# Minibinder mutations against a Streptomyces peptidoglycan-binding domain-containing protein

The surface that the binder covers on this Streptomyces peptidoglycan-binding domain-containing protein combines a basic N-terminal segment, the hydrophobic helix that follows it, and a patch of aromatic and aliphatic side chains from later in the chain. The binder has 88 residues and is built around two helices.

Target sequence: MRIRKNSTRLGIAAAVSAFAIAMSGGTAQASTTAPTIGDGYANNGNAVWCIQHSLNWARNIHQIPWEPTWPEIAEDGKWGPSTKAAVVAFQRNYDWMVTPDGYVGPETGSVLLPLGEGYYNGTAAKPGYCYQYIPTKA

Starting binder sequence: SIDTSGLSKAEKKKNKAVLREVLLKVFAKGNWEFVEDIEEVQAEMKANPGDKKKMKELEAEKREIQINHYKEIKQFKKEGKELLAKFD

Predicted complex (target, then binder):
């Protein structure tokens, strides 16, 4: 049973076990088909809002609650330099999994989605409003 | 333990991509568990307004969960990079 104070949540042993399973039977995956957001893309306003809200949420509440690493941005649904800078800063904090290129594609979206507000983002089993708008990797 | 010595370059590339995907899924699951644990503490705080001793204990628990999760992120990043490097 997991005791919330003393649980291991991120263990490499779990990843090694899951990798062995994936290699034996292939991968069964759920993902969103949302388009990439960034310079030169269509940048649907709902998708941009979802990214902005997720970035502010991750900044303020859950991943580094005592020291935010990117500026709080307007949640106005409009892609611009402030939103791009926040995306790059977010990506730099996770540069072992994503490239800091300023685009929210499937790799970046897969890291951002679970770090956003659960009501808006949700999971594959209980998707929120934003789940459909944040691209994820299959 | 992962042994890559018998793999071709093409096999290493494919297996590296699968490993990266698995690492991301484990990372996502662990972050959701962290969020759930923090929300549970916050719910207990709301259920015990005015109990200063209980509130102090819950704030300490919340801080300990946050510190442990940050430490686990750093270790997961370090070990994940080492595993991925075996496929280079």
């Amino acid at each position: 049973m997991r005791i919330r104070k003393n649980s291991t949540r991120l263990g490499i042993a779990a990843a090694v076990s899951a990798f062995a399973i994936a290699m034996s039977g292939g991968t069964a995956q759920a993902s969103t088909t949302a388009p990439t957001i960034g310079d030169g893309y269509a940048n649907n306003g709902n998708a941009v809002w979802c990214i902005q809200h997720s970035l502010n949420w991750a900044r303020n509440i859950h991943q580094i609650p005592w020291e935010p690493t990117w500026p709080e941005i307007a949640e106005d649904g409009k892609w611009g330099p402030s939103t791009k800078a926040a995306v790059v800063a977010f990506q730099r904090n996770y540069d072992w999994m994503v490239t800091p290129d300023g685009y929210v594609g499937p790799e970046t979206g897969s890291v951002l989605l679970p770090l956003g507000e659960g009501y808006y983002n949700g999971t594959a089993a209980k998707p929120g409003y934003c789940y459909q708008y944040i691209p994820t990797k299959a | 333990s992962i042994d890559t010595s018998g793999l071709s370059k093409a096999e290493k590339k494919k297996n590296k991509a699968v490993l990266r995907e698995v690492l991301l899924k484990v990372f996502a699951k662990g972050n959701w568990e962290f969020v759930e644990d923090i929300e549970e503490v916050q719910a207990e705080m709301k259920a015990n307004p005015g109990d200063k001793k209980k509130m102090k204990e819950l704030e300490a628990e919340k801080r300990e969960i946050q510190i442990n999760h940050y430490k686990e992120i750093k270790q997961f990043k370090k070990e994940g990079k080492e595993l991925l490097a075996k496929f280079d």

All structures and effects on binding here are computational judgments from a model of the complex, and none is measured. Each candidate mutates the parent, meaning the best binder so far, and is compared with it.

## 1. G30D

G30D is favored by the calculation. The glycine, in binder helix 1, only grazes target R9 and L10, and the aspartate finds no stable partner, so direct contacts do not explain the gain. Replacing a flexible glycine may steady the helix. Elsewhere, binder I38 gains packing on target I61, while binder F27 leaves target L10. The mutation is carried forward.

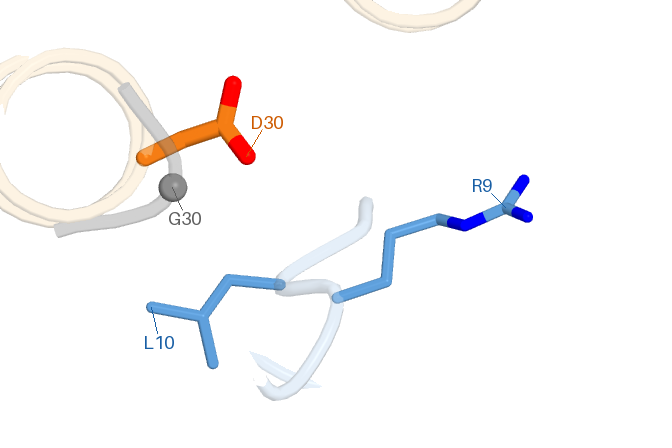
G30D beside target R9 and L10, with the old residue in gray, the new side chain in orange and target residues in blue. Here and below, any dashes link polar atoms that lie close in one sampled model; only those that persist from model to model count as bonds in the text.

## 2. L19M

With L19M, predicted binding is sharply reduced. The leucine in binder helix 1 rests against F19 of the target's hydrophobic helix, whereas the methionine variant cannot be placed with confidence. Both residues are nonpolar, so the compact, branched shape of leucine may matter here, although the uncertain structure limits interpretation. The parent keeps L19.

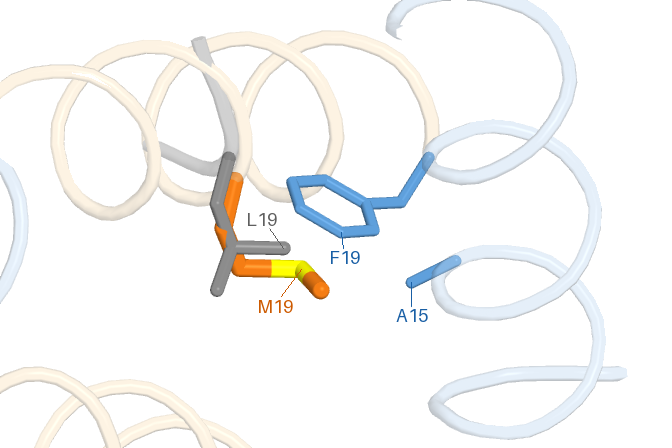
L19M with target A15 and F19.

## 3. V35T

V35T is predicted to stabilize the complex. The valine in binder helix 1 touches target I61 and L115. Threonine keeps the I61 contact and forms a hydrogen bond to the backbone of target P114. It is close to valine in shape but carries a hydroxyl, which plausibly suits a site where nonpolar side chains lie next to an available backbone group. Binder F34 now packs against target L115. The parent becomes G30D+V35T.

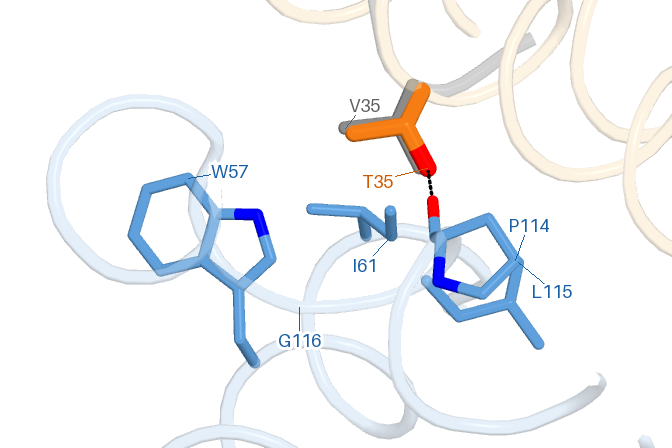
V35T among target W57, I61, P114 and L115.

## 4. K77W

The calculation disfavors K77W. The lysine in binder helix 2 forms a salt bridge with target D95 and lies against W96. Tryptophan spreads across target Y94, W96 and M97 but cannot pair with the acid. The added nonpolar contact apparently fails to repay the lost charge pair and the accompanying shifts along helix 1. K77 stays.

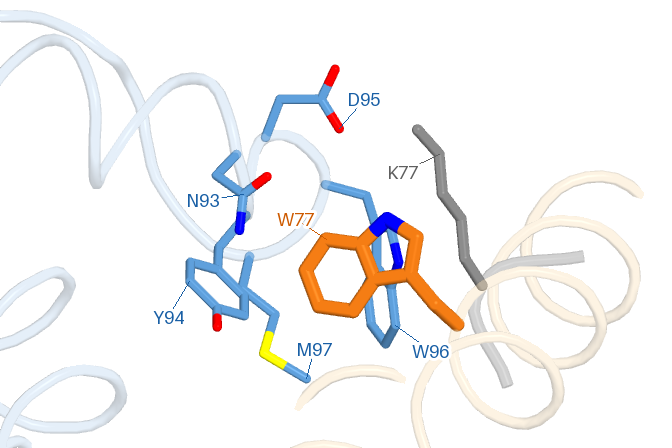
K77W next to target Y94, D95, W96 and M97.

## 5. E79P

E79P reduces predicted binding. Both the old and new side chains contact target I12, so the partner is the same. The position lies within binder helix 2, however, and proline lacks the amide hydrogen used in helical hydrogen bonding. Strain in the helix is a likely cause, and the mutation is dropped.

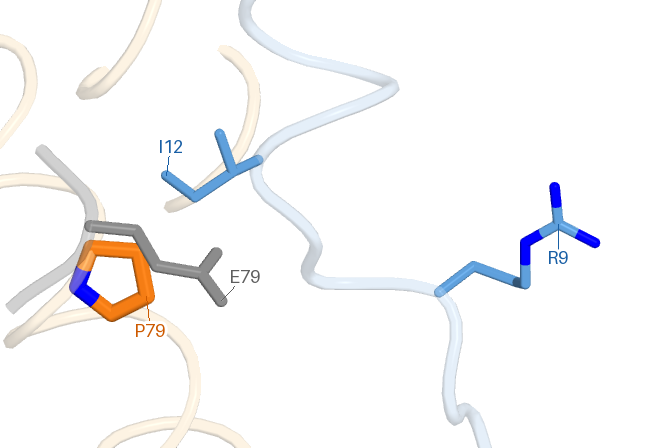
E79P with target R9 and I12.

## 6. E44R

E44R is predicted to destabilize the complex. The glutamate in binder helix 1 makes a salt bridge with target R4, while the arginine has no lasting contact. Reversing the charge removes that pair and puts a positive group near the basic N-terminal segment, which probably accounts for the loss. The parent retains E44.

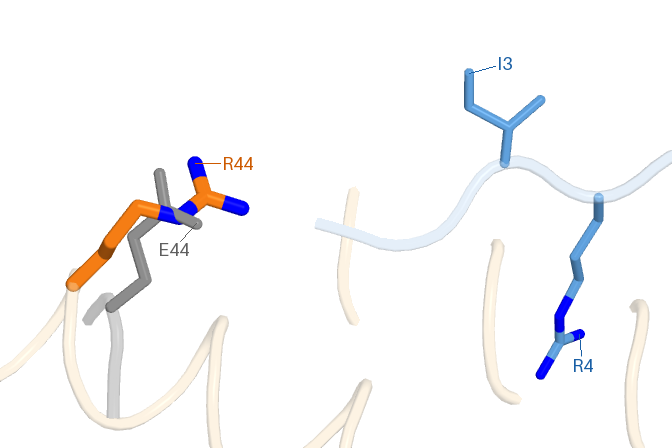
E44R near target I3 and R4.

## 7. E21D

Predicted binding is essentially unchanged by E21D. At this position in binder helix 1, either acid lies against target K137 and forms a salt bridge with it. The flexible lysine can presumably accommodate a partner shorter by one methylene. The parent stays as it is.

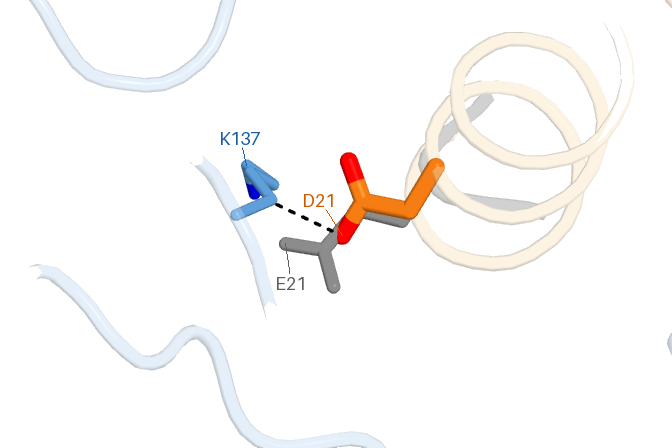
E21D alongside target K137.

## 8. L24Y

L24Y is strongly disfavored by the calculation. The leucine in binder helix 1 sits among target M97, E107, S110 and K137. Tyrosine keeps M97 and K137, reaches V111 and hydrogen bonds to the M97 backbone. Farther along the helix, binder F34, T35 and E39 lose contacts with target L115, I61 and W57, respectively. The larger ring seems to disturb the seating of the helix, and it is not adopted.

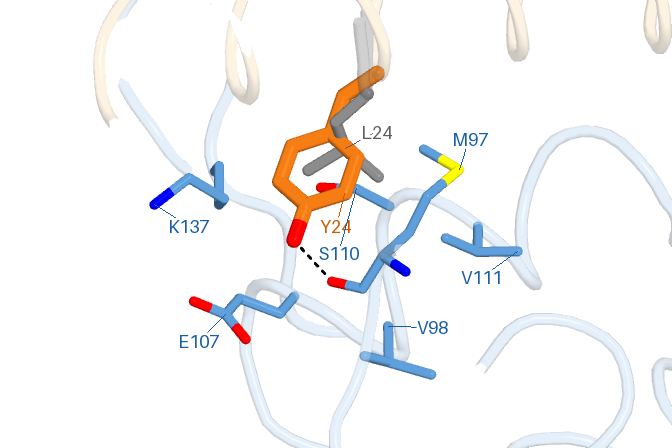
L24Y among target M97, E107, S110, V111 and K137.

## 9. K25R

K25R lowers predicted binding. This site in binder helix 1 is peripheral: lysine brushes target Q29, and arginine only skims target A28 and A138. With the charge preserved, there is little local explanation. The cost may be indirect, since binder E21 loses its salt bridge with target K137 and binder T35 leaves target I61. The mutation is discarded.

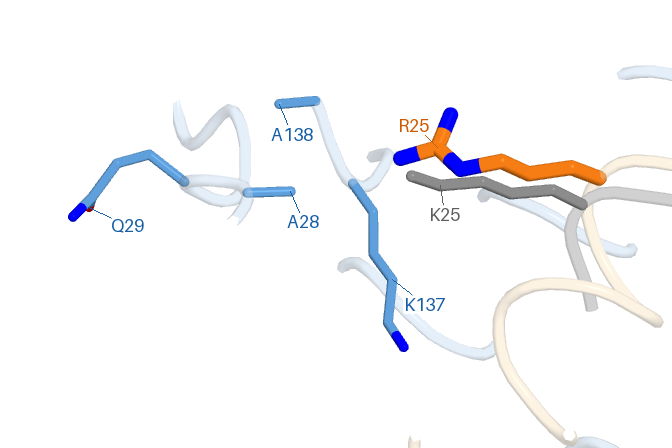
K25R with target A28, Q29, K137 and A138.

## 10. Q66V

The complex is predicted to be less stable with Q66V. The glutamine in binder helix 2 hydrogen bonds to the backbone of target I61 and touches I64. Valine contacts target H62 instead, and its short, nonpolar side chain cannot replace that bond. The hydrogen bond from binder E39 to target W57 also disappears. These polar losses probably explain the result, and Q66 remains.

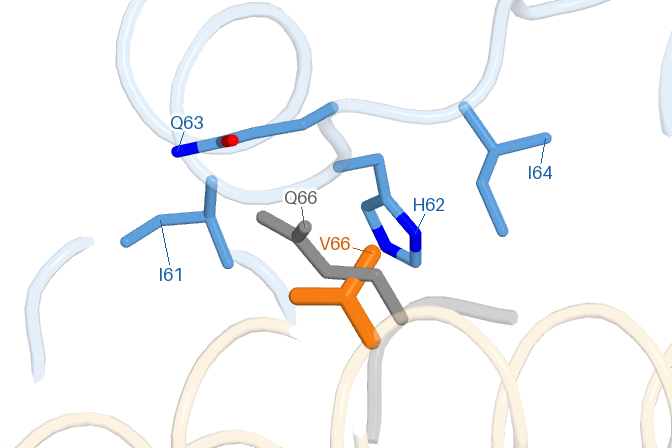
Q66V beside target I61, H62, Q63 and I64.

## 11. N31F

N31F greatly reduces predicted binding. The asparagine in binder helix 1 fits against target P114 and L115, whereas phenylalanine keeps only L115. Nearby, binder F27 loses target V111 and binder L24 changes partners. Although the surface is nonpolar, there may be too little room for a rigid ring. The parent keeps N31.

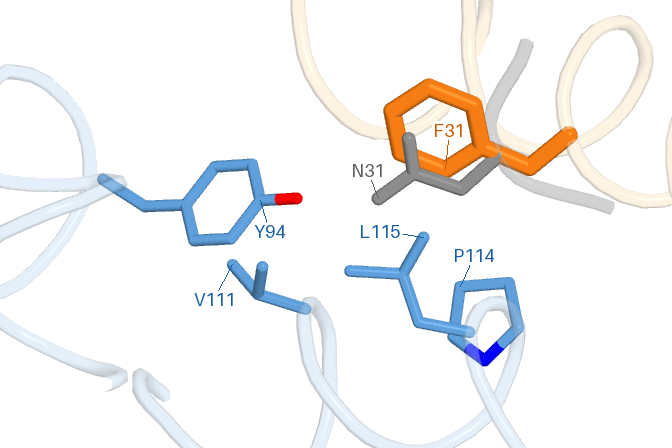
N31F with target Y94, V111, P114 and L115.

## 12. A28S

A28S improves predicted binding. The alanine in binder helix 1 makes only glancing contact with target S110 and P114, while serine settles against P114. A small polar addition may fill this space without crowding it. The surroundings shift too: binder R20 gains a salt bridge with target E107 but also approaches the like-charged K137, and binder L23 meets target W96. The parent is now A28S+G30D+V35T.

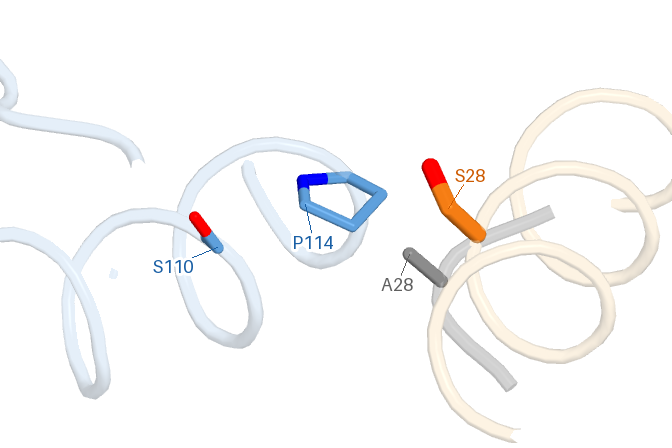
A28S next to target S110 and P114.

## 13. L24W

L24W is predicted to destabilize the complex severely. In this parent, binder L24 contacts target M97. Tryptophan also reaches target V98, E107, S110, V111 and K137, but binder L23 and F27 lose their contacts with target W96 and L115. Taken with L24Y, this suggests that a bulky aromatic here displaces its neighbors, however much surface it touches itself. L24 stays.

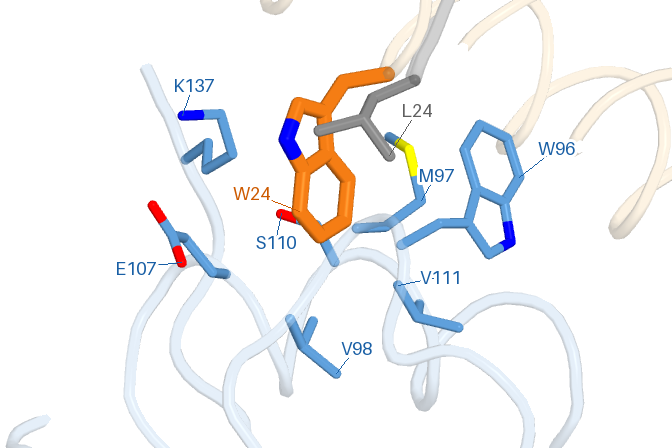
L24W among target M97, V98, E107, S110, V111 and K137.

## 14. K25V

The calculation strongly disfavors K25V. Both lysine and valine contact target Q29, so the local contacts do not explain the size of the effect. Elsewhere, binder N31 loses a hydrogen bond to target H62. Valine's low helix propensity might contribute, but that would not explain K25R, and the cause remains uncertain. The parent is retained.

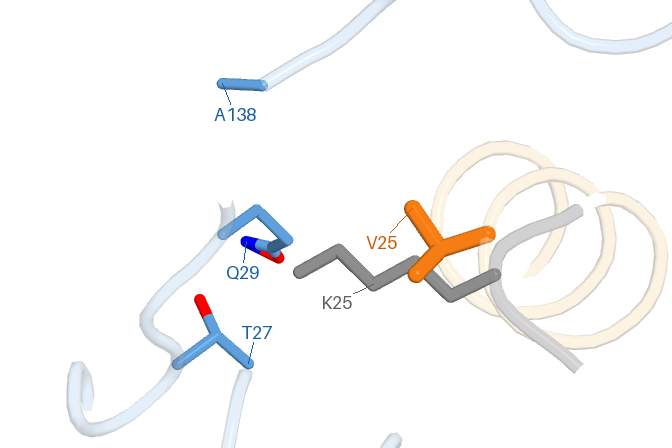
K25V near target T27, Q29 and A138.

## 15. I73M

I73M leaves predicted binding about the same. The isoleucine in binder helix 2 has no consistent partner in this parent, while methionine reaches target R9. Some packing is gained elsewhere, and binder H69 loses its hydrogen bond to target H62. These changes may offset each other, and the mutation is not kept.

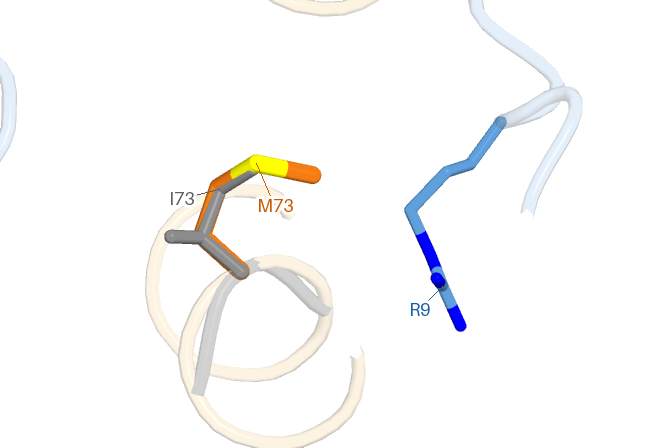
I73M with target R9.

## 16. S28Y+D30S+E79D+F87Y

The combination S28Y+D30S+E79D+F87Y is roughly neutral in the calculation. In binder helix 1, Y28 extends beyond target P114 to S110, L113 and A138, and S30 lies against target L10. In helix 2, D79 and Y87 preserve the contacts with target I12 and F19. Binder R20 loses its salt bridge with target E107. Individual gains and losses could be hidden in the total, and none of these mutations is carried forward.

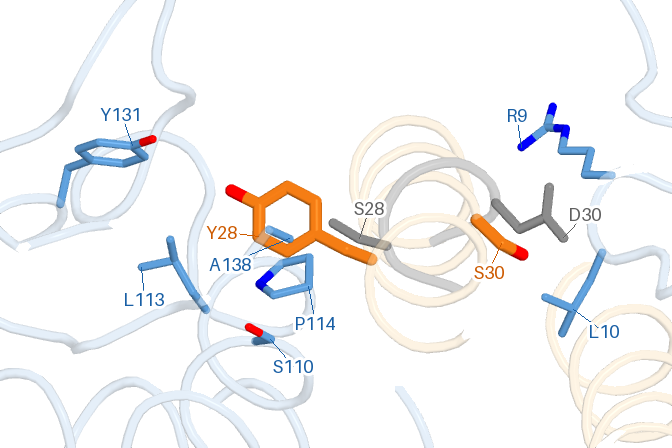
S28Y and D30S with target R9, L10, S110, L113, P114 and A138.

## 17. E57I

E57I makes no appreciable difference to predicted binding. Neither glutamate nor isoleucine at this position in binder helix 2 holds a contact with the target, which probably explains why so large a chemical change is tolerated. Binder E44 and E61 gain salt bridges with target R2, without evident benefit. The parent is unchanged.

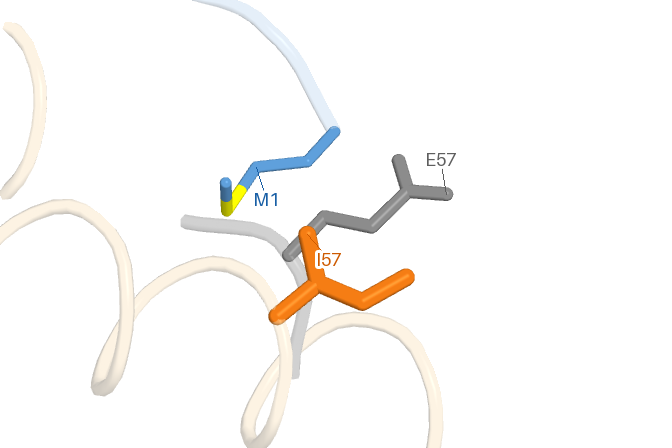
E57I with target M1.

## 18. K25F+W32R+Q42M+E72L

Together, K25F+W32R+Q42M+E72L improve predicted binding. In binder helix 1, M42 packs against target W57 and I61, where glutamine scarcely reached W57. Binder R32 contacts target P114 and T123, where tryptophan met G122 and T123. Binder F25 gives up target Q29, and neither it nor L72 in helix 2 has a stable partner. Methionine on a nonpolar patch is a plausible contributor, but no mutation is tested alone, so the credit cannot be assigned. All four are kept.

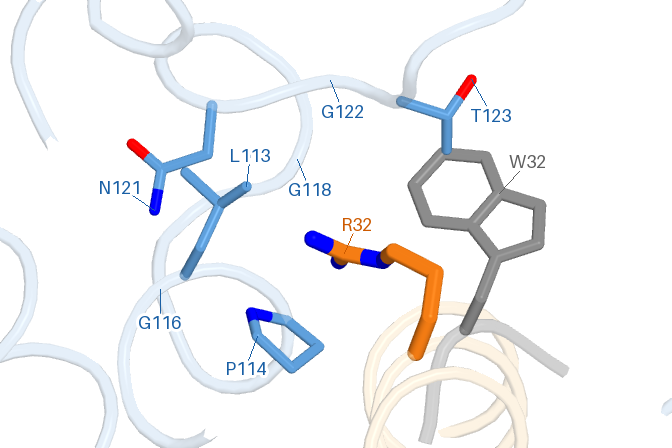
W32R among target P114, G118, G122 and T123.

## The final design

Candidate 18 is the best design overall and carries K25F+A28S+G30D+W32R+V35T+Q42M+E72L. Its predicted binding is much improved over the start, and its interface is modelled with confidence.

Final binder sequence: SIDTSGLSKAEKKKNKAVLREVLLFVFSKDNREFTEDIEEVMAEMKANPGDKKKMKELEAEKREIQINHYKLIKQFKKEGKELLAKFD

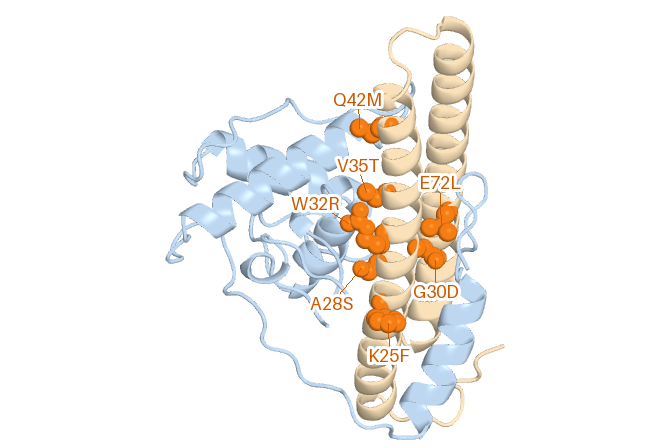
The final complex, with the target in pale blue, the binder in pale orange and side chains that differ from the start as orange spheres.

## What this target wants from a binder

The predictions favor a nonpolar face against the target's hydrophobic helix. Binder V18, L19, V22 and F87 gather around target F19, while binder L23, F76 and L83 cover target I12. On the aromatic patch, binder F27 meets target Y94 and W96, with L24 against target M97. Shape appears to matter: leucine is strongly preferred to methionine at binder position 19 and to tyrosine or tryptophan at 24.

Around target S110, P114 and L115, the calculation prefers compact polar residues. In the final model, binder S28 and T35 hydrogen bond to the target backbone, and N31 fits where phenylalanine fares badly. Binder Q66 supplies another backbone hydrogen bond at target I61, a residue that binder I38 and M42 also cover. Aspartate is favored over glycine at binder position 30, and in the final model it bonds to the backbone of target L10 and G11.

The predictions also favor complementary charge, with an acid at binder position 44 facing target R4 and either acid at 21 facing target K137. Lysine is preferred to tryptophan at binder position 77, beside target D95 and W96.

The changes to avoid, by these calculations, are aromatic bulk at binder positions 24 and 31, charge reversal at 44, proline at 79 and valine in place of the hydrogen-bonding Q66. Position 25 needs care despite its sparse contacts: arginine and valine are disfavored, and phenylalanine is supported only in combination. A mutation that touches more of the target does not reliably improve predicted binding, so its effects on the rest of the interface deserve equal attention.